Side-chain swaps in a minibinder directed at RimI

The target was the bacterial ribosomal protein S18 acetylase RimI: MTEIIPAQTGSDYLLIETLADTIWREHYPSIISIKQINYMLKKFNSASAIENQIKEGFLFFYIIYDNIPVGYLSIKIETDYLFLSKFYVLKDFRGKGIGRYAFNFICELAVKFDLSSISLNVNKYNIDSIRAYEKLGFQKVRAMVTDIGKGFIMDDYEMEKTF

The starting binder was a helical miniprotein of 80 residues: VKEELEKLYEEALEKVLKSDNPDDFEKILYEVMKKFLEILDEHSDEISDEERIELQYDFMKFIRKLKEIIEEKKEKLEKQ

Computed backbone of the complex, before any changes:
């Protein structure tokens, strides 16, 4: 029913780019400007950006539910923690246990590599995602502001789940 | 936009069904996905955000089906 598949080819990266375009345009207009959405999709979620991040040590996966690609995730395994860089599911497929299934997969990887925690950053105005992460056992650790170029700022919380 | 996409999907499926060379499948997948994105960009002013999302959902279903057919063909080729 739900499958988590490693992204390994150029066509996989284009699939994730398509998922990102769909999901970000569904979710983020209430949080950031359309100009910022377009900038961040190109900078962080295009096929070429994904390929470069893989070269930097990020792992990318796409999520299949009932034979449909419905989401994607990206992680980086650090020395003592797992960084959850991206975790997105299509709006129409939320509330079906897909996020919980994918998160259990992430936790299993963290345990396999003997990592102490999972860390992530989330926009402080992304209230629904913050609540979802709190239900998964994350706690806010600090607020942070990141300059992402072109005059755009990300105003985030760092959240952490410890084992 | 739908007519262009239906033609694109038909052509991609025919190429996969006709090919017995595993090296072709990734190229076909890459080309159909690239062209899908180009068609959407060309028509971005003509389609609503809701239409764009629905076209992308349909495309994702098509890609999953195409990948399944590719995997079935690759398995048969490996056994021979």
């Amino acid at each position: 029913m739900t499958e988590i598949i490693p992204a390994q080819t150029g066509s996989d990266y284009l699939l994730i780019e398509t998922l990102a375009d769909t999901i970000w345009r569904e979710h983020y207009p209430s949080i950031i400007s359309i100009k910022q959405i377009n900038y961040m999709l190109k900078k962080f979620n295009s096929a070429s950006a994904i390929e470069n991040q893989i070269k930097e040590g990020f792992l990318f996966f796409y999520i299949i539910y009932d034979n449909i690609p419905v989401g994607y995730l990206s992680i980086k395994i650090e020395t003592d923690y797992l960084f959850l860089s991206k975790f997105y599911v299509l709006k129409d497929f939320r509330g079906k246990g897909i996020g919980r299934y994918a998160f259990n997969f992430i936790c299993e990887l963290a345990v396999k590599f003997d990592l102490s925690s999972i860390s992530l950053n989330v926009n402080k105005y992304n209230i629904d995602s913050i609540r979802a992460y709190e239900k998964l056992g994350f706690q806010k650790v600090r607020a942070m502001v990141t300059d992402i170029g072109k005059g755009f700022i990300m105003d985030d919380y760092e959240m952490e789940k410890t084992f | 936009v739908k007519e262009e996409l239906e033609k694109l999907y038909e052509e991609a499926l025919e190429k996969v069904l006709k090919s017995d060379n595993p090296d072709d499948f990734e190229k076909i997948l890459y080309e159909v996905m690239k062209k899908f994105l180009e068609i959407l960009d060309e028509h971005s002013d003509e389609i609503s955000d809701e239409e764009r999302i629905e076209l992308q959902y349909d495309f994702m279903k098509f890609i999953r089906k195409l990948k399944e057919i590719i995997e079935e063909k690759k398995e048969k080729l490996e056994k021979q």

The site centred on the RimI helix running from Gly10 to Glu26, together with nearby strand and loop residues, and faced the binder's second and third helices. All structures were generated computationally, and effects on binding were predicted from them rather than measured. Every swap was made in the binder, each time on the best design so far, called the current lead.

The first variant changed glutamate 26 to leucine, tyrosine 30 to tryptophan and arginine 52 to asparagine. Glu26 had hydrogen-bonded to target Thr9, Gly10 and Ser11, Tyr30 had rested on target Gly10 and Leu14, and Arg52 had paired with target Asp21. Predicted affinity was far lower. The binder could not be placed reliably, perhaps because two polar anchors had gone at once.

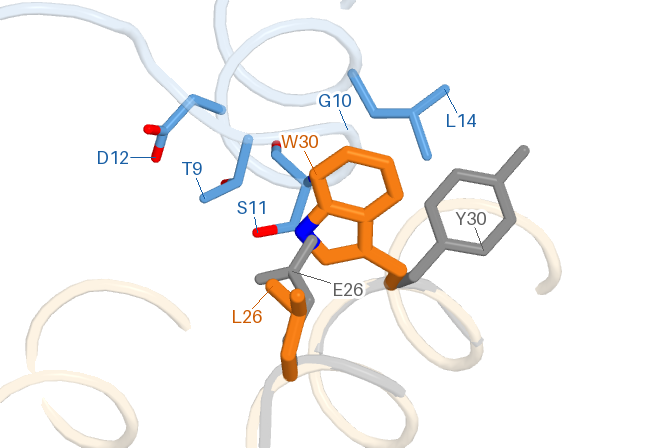
Tyrosine 30 to tryptophan and glutamate 26 to leucine, overlaid on the earlier pose, with old side chains gray, new ones orange and target Thr9, Gly10, Ser11 and Leu14 blue. In every panel, a dashed line is a polar contact in that particular model; the text follows the consensus of the predictions, so the two can differ.

Next came methionine 33 to leucine, methionine 60 to phenylalanine and lysine 61 to arginine. Met33 had touched target Ser11, Leu14 and Leu15; Met60, target Thr18, Leu19 and Pro69; and Lys61, target Ile68. This was a far better predicted binder and became the current lead. Leu33 kept the same partners and Arg61 had no stable one, while Phe60 spanned target Leu15, Thr18, Leu19, Thr22 and Leu90. The ring probably filled this largely nonpolar patch better, although its effect was not isolated.

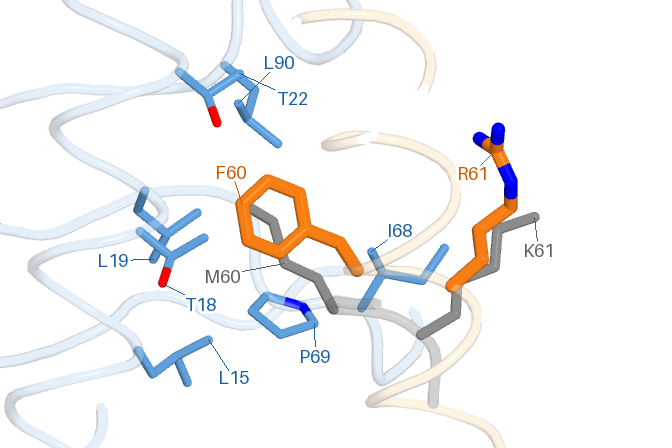
Methionine 60 to phenylalanine and lysine 61 to arginine, with target Leu15, Thr18, Leu19, Ile68 and Leu90.

Glutamate 26 to isoleucine, arginine 52 to tyrosine and phenylalanine 60 to methionine replaced residues engaging target Ser11, Asp21 and the nonpolar patch, respectively. The combination was predicted to be strongly deleterious. No dependable binding geometry emerged to show which loss mattered most.

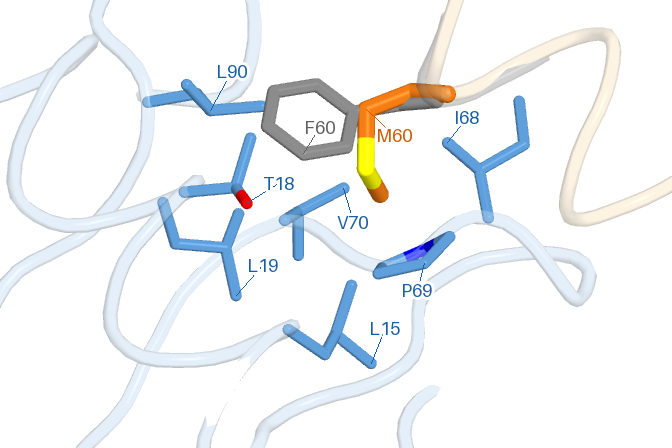
Phenylalanine 60 to methionine, overlaid on the earlier pose near target Leu15, Leu19 and Leu90.

Aspartate 49 to methionine altered a residue with no lasting target contact. The swap was expected to enhance affinity and was kept. Met49 lay against target Arg25, suggesting that the arginine's hydrocarbon stem offered useful packing surface.

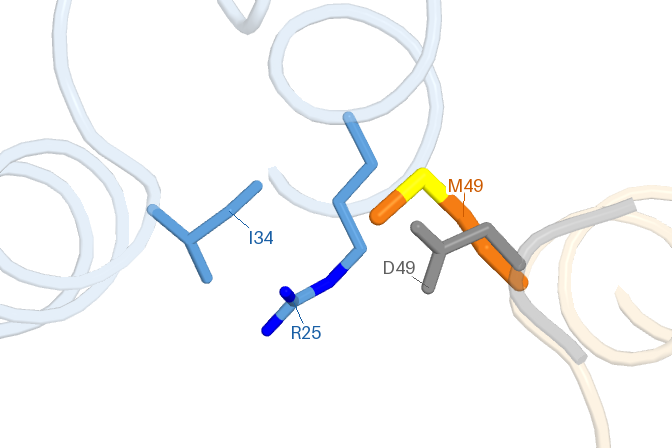
Aspartate 49 to methionine, with target Arg25 and Ile34.

The next variant combined alanine 12 to threonine, arginine 64 to glycine and glutamate 68 to glutamine. Ala12 had lacked a stable partner, Arg64 had leaned on target Asn67 and Ile68, and Glu68 had grazed target Asn67. Predicted affinity was higher, and all three swaps entered the current lead. The new residues made little or no contact, but binder Lys67 gained a salt bridge to target Asp12. Removing the bulky arginine may have let the helix settle more comfortably.

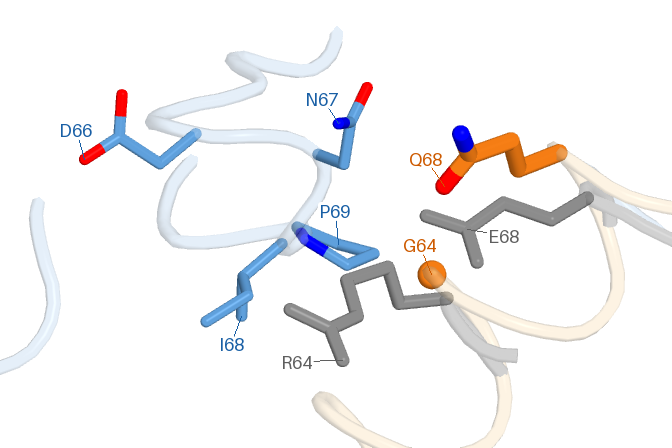
Arginine 64 to glycine and glutamate 68 to glutamine, with target Asn67, Ile68 and Pro69.

Glutamate 26 to isoleucine was then combined with leucine 29 to histidine and isoleucine 53 to valine. Glu26 had hydrogen-bonded around target Ser11, which Leu29 only brushed, and Ile53 had met target Glu26. The result was a far poorer predicted binder. His29 hydrogen-bonded to target Ser11, but Ile26 disengaged, Val53 scarcely reached the surface and binder Lys67 lost its polar contacts. One new bond apparently could not make up for these losses.

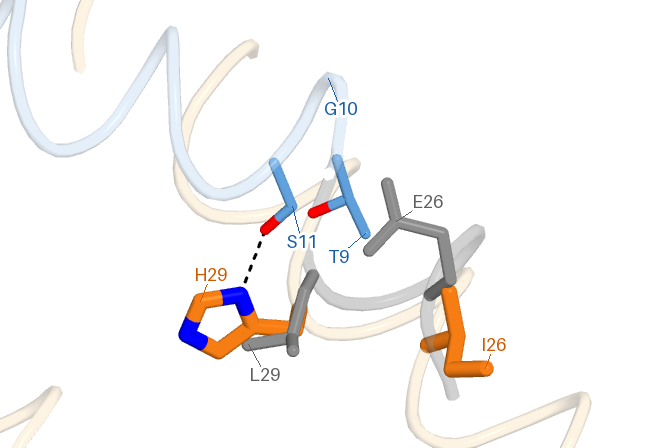
Glutamate 26 to isoleucine and leucine 29 to histidine, with target Thr9, Gly10 and Ser11.

Another variant carried tyrosine 57 to arginine, glycine 64 to arginine and glutamine 68 to glutamate. Tyr57 had nestled among target Thr22, Glu26, Leu90, Asp92 and Phe93, hydrogen-bonding to that glutamate and the backbone of target Lys91 and Asp92. The other two had skimmed the surface around target Asn67. These swaps were expected to reduce affinity greatly. The complex could not be modelled with confidence, plausibly reflecting the loss of so well connected a tyrosine.

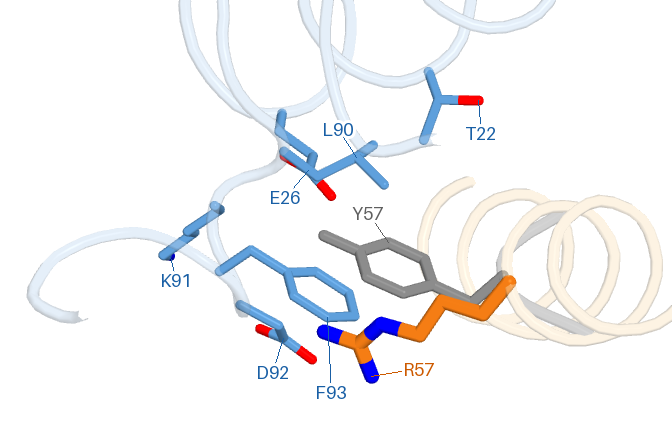
Tyrosine 57 to arginine, overlaid on the earlier pose near target Glu26, Leu90, Asp92 and Phe93.

Tyrosine 57 to arginine also appeared with tyrosine 30 to alanine and methionine 49 to glutamate. Tyr30 had covered target Gly10, Ser11 and Leu14, and Met49 had touched target Arg25. Predicted affinity was lower. Arg57 formed salt bridges with target Glu26 and Asp92, and Glu49 with target Arg25, while Ala30 retained little contact. Charge pairs, which must compete with water, seemed a poor exchange for the lost packing.

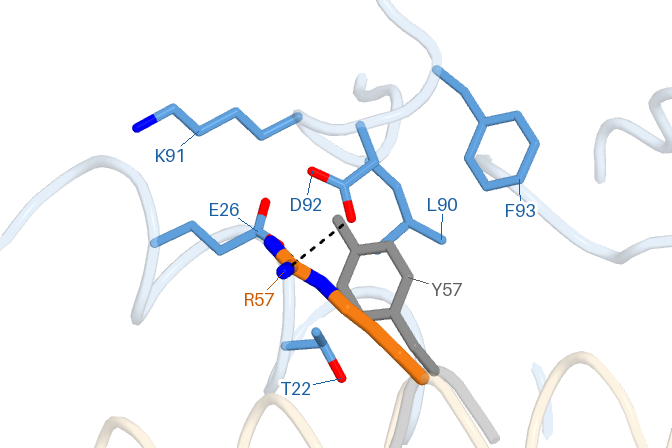
Tyrosine 57 to arginine, with target Thr22, Glu26, Asp92 and Phe93.

Lysine 34 to alanine, lysine 65 to arginine and glutamine 68 to isoleucine involved only glancing contacts, the first with target Leu14 and the others with target Asn67. The set was predicted to be neutral and was not kept. Ile68 settled against target Asn67 and binder Lys67 lost its salt bridge, changes that were either minor or offsetting.

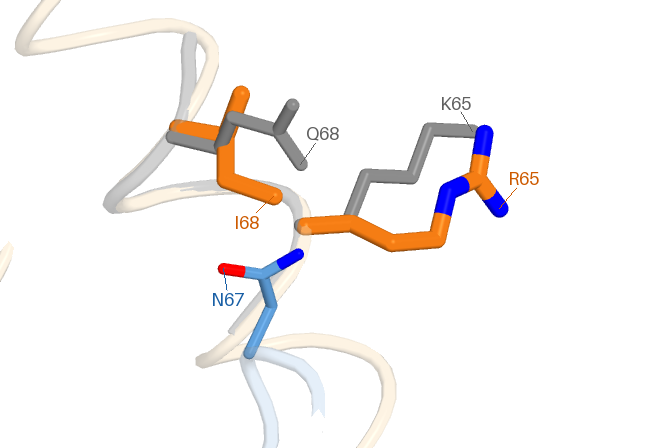
Glutamine 68 to isoleucine and lysine 65 to arginine, with target Asn67.

Leucine 33 to serine, methionine 49 to aspartate and glycine 64 to arginine followed. Leu33 had contacted target Ser11, Leu14 and Leu15, Met49 had met target Arg25, and Gly64 had sat near target Asn67 and Pro69. This variant was a much poorer predicted binder. Ser33 kept only target Leu14 and Asp49 had no steady partner. Arg64 made new contacts, including a salt bridge to target Glu3, but binder Tyr57 lost its bonds to the target backbone, possibly because the helix shifted.

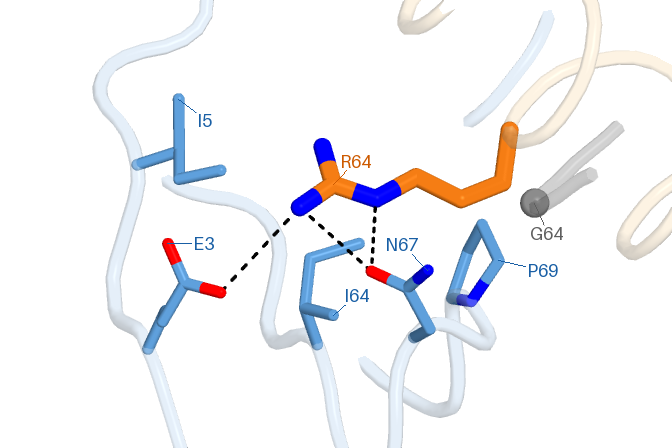
Glycine 64 to arginine, with target Glu3, Ile64, Asn67 and Pro69.

Leucine 33 to tyrosine, glutamine 56 to serine and glutamine 68 to tyrosine came together. Leu33 and Gln68 had the contacts already described, and Gln56 had hydrogen-bonded to target Asp21 and Thr22. Predicted affinity was essentially unchanged, so the current lead stood. Tyr33 kept the leucine's partners and Ser56 still bonded to target Thr22, which may explain the tolerance.

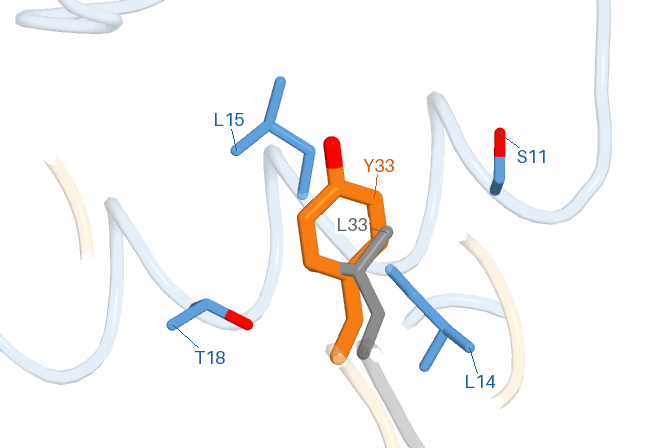
Leucine 33 to tyrosine, with target Ser11, Leu14, Leu15 and Thr18.

Tyrosine 30 to arginine, leucine 33 to glutamate and lysine 34 to tyrosine changed residues clustered around target Leu14. Together they were predicted to be highly deleterious. No reliable placement was found, and charged groups may have been ill suited to the target leucines here.

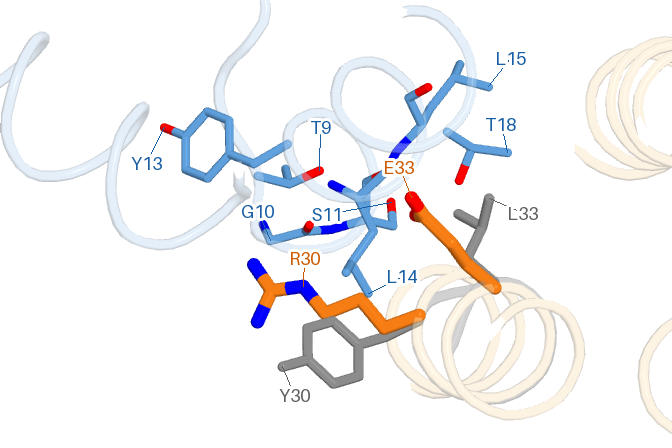
Leucine 33 to glutamate and tyrosine 30 to arginine, overlaid on the earlier pose near target Ser11, Leu14 and Leu15.

Leucine 33 to glycine, on its own, removed the side chain lying against target Ser11, Leu14 and Leu15. The swap was predicted to be neutral and was not adopted. Gly33 merely grazed target Leu14. The leucine's packing therefore seemed dispensable, pointing to the accompanying swaps as likelier causes of the serine variant's decline.

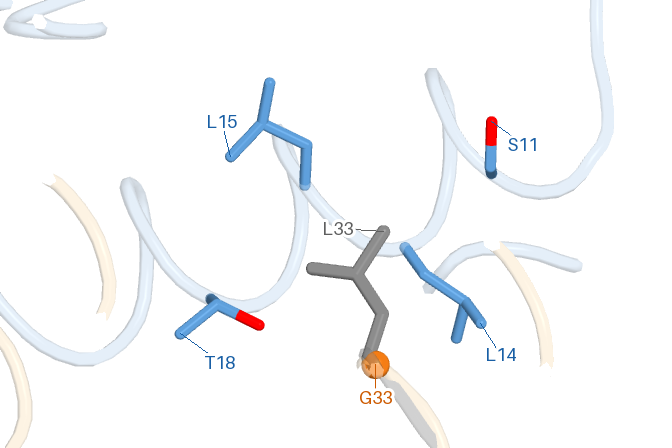
Leucine 33 to glycine, with target Ser11, Leu14, Leu15 and Thr18.

The next swaps were lysine 34 to asparagine, tyrosine 57 to valine and lysine 67 to glutamate. Lys34 had brushed target Leu14, Tyr57 had linked the target helix to the Leu90 loop, and Lys67 had bonded to target Asp12 and Tyr62. Predicted affinity was much lower. The binder's position became uncertain, but valine lacks tyrosine's reach and hydroxyl, and Glu67 might have repelled target Asp12.

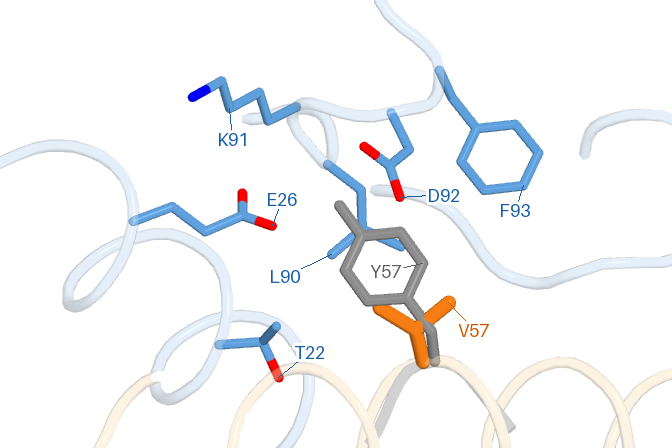
Tyrosine 57 to valine, with target Thr22, Glu26, Leu90 and Phe93.

Glutamate 26 to leucine and tyrosine 30 to alanine, both at contacts around target Gly10 and Ser11, were joined by arginine 61 to tyrosine, where the arginine had just reached target Ile68. The variant was expected to reduce affinity. Leu26, Ala30 and Tyr61 touched target Thr9, Ser11 and Ile68, respectively, but this apparently did not repay the loss of the Tyr30 ring and the polar bonds of binder Glu26 and Lys67.

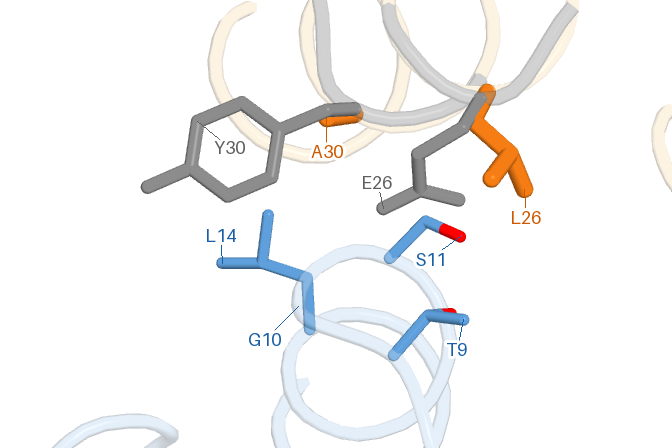
Glutamate 26 to leucine and tyrosine 30 to alanine, with target Thr9, Gly10, Ser11 and Leu14.

Leucine 33 to valine, phenylalanine 60 to methionine and glycine 64 to leucine affected contacts around target Leu14, the nonpolar patch and, marginally, target Asn67 and Pro69. A far poorer predicted binder resulted. Like the earlier variant that gave up Phe60, it could not be positioned confidently, supporting a role for the ring without isolating it.

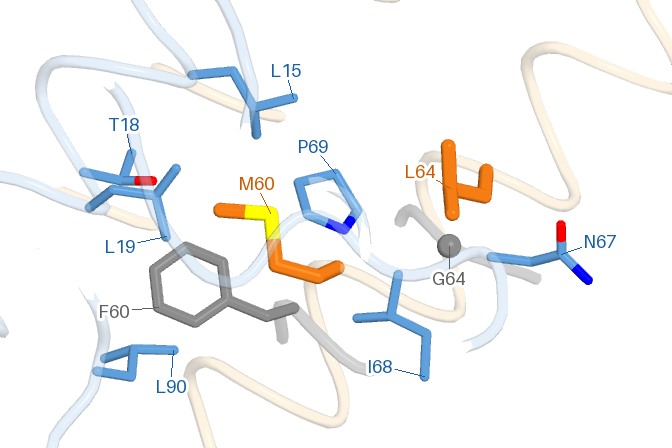
Phenylalanine 60 to methionine and glycine 64 to leucine, overlaid on the earlier pose near target Leu15, Leu19, Pro69 and Leu90.

Phenylalanine 59 to tyrosine added a hydroxyl to a ring resting on target Thr18. The swap was predicted to be deleterious. Tyr59 still touched that threonine, but binder Leu37 no longer did, suggesting that the hydroxyl disturbed neighbouring packing.

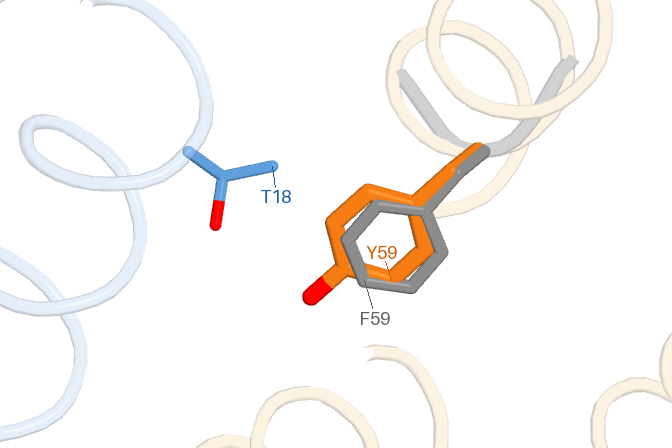
Phenylalanine 59 to tyrosine, with target Thr18.

The best design overall carried Thr12, Leu33, Met49, Phe60, Arg61, Gly64 and Gln68. It had a confidently modelled interface and was a far better predicted binder than the start. Its sequence was: VKEELEKLYEETLEKVLKSDNPDDFEKILYEVLKKFLEILDEHSDEISMEERIELQYDFFRFIGKLKQIIEEKKEKLEKQ

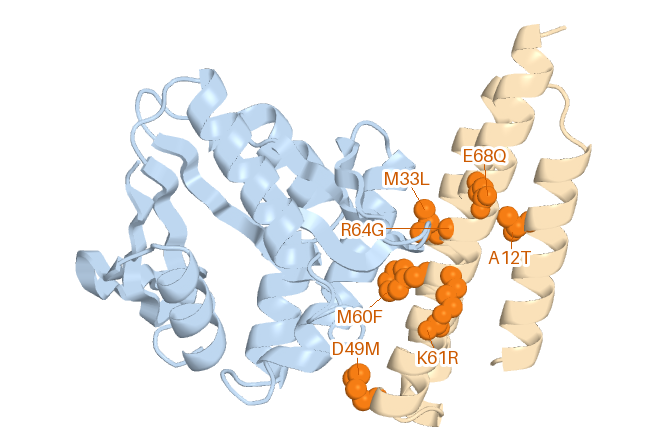
The final complex, with the target pale blue, the binder pale orange and side chains that differ from the start as orange spheres.

Overall, the predictions favoured a binder built around two aromatic residues: Phe60 on the patch formed by target Leu15, Leu19 and Leu90, and Tyr57 packing and hydrogen-bonding between target Glu26 and the Leu90 loop. They also favoured binder Glu26 as a hydrogen-bond acceptor at the start of the target helix, Tyr30 beside it, and a small residue at 64. Binder Arg52 and Lys67 complemented target Asp21 and Asp12, although the latter salt bridge was lost in neutral variants. These preferences were inferred from combined swaps, whereas single swaps supported methionine over aspartate at 49 and phenylalanine over tyrosine at 59. Binder positions 33 and 68 tolerated quite different uncharged residues. The predictions argued against trading aromatic packing for salt bridges, making position 26 hydrophobic, restoring bulk at 64, or placing charges at 30 and 33 against the target's leucines.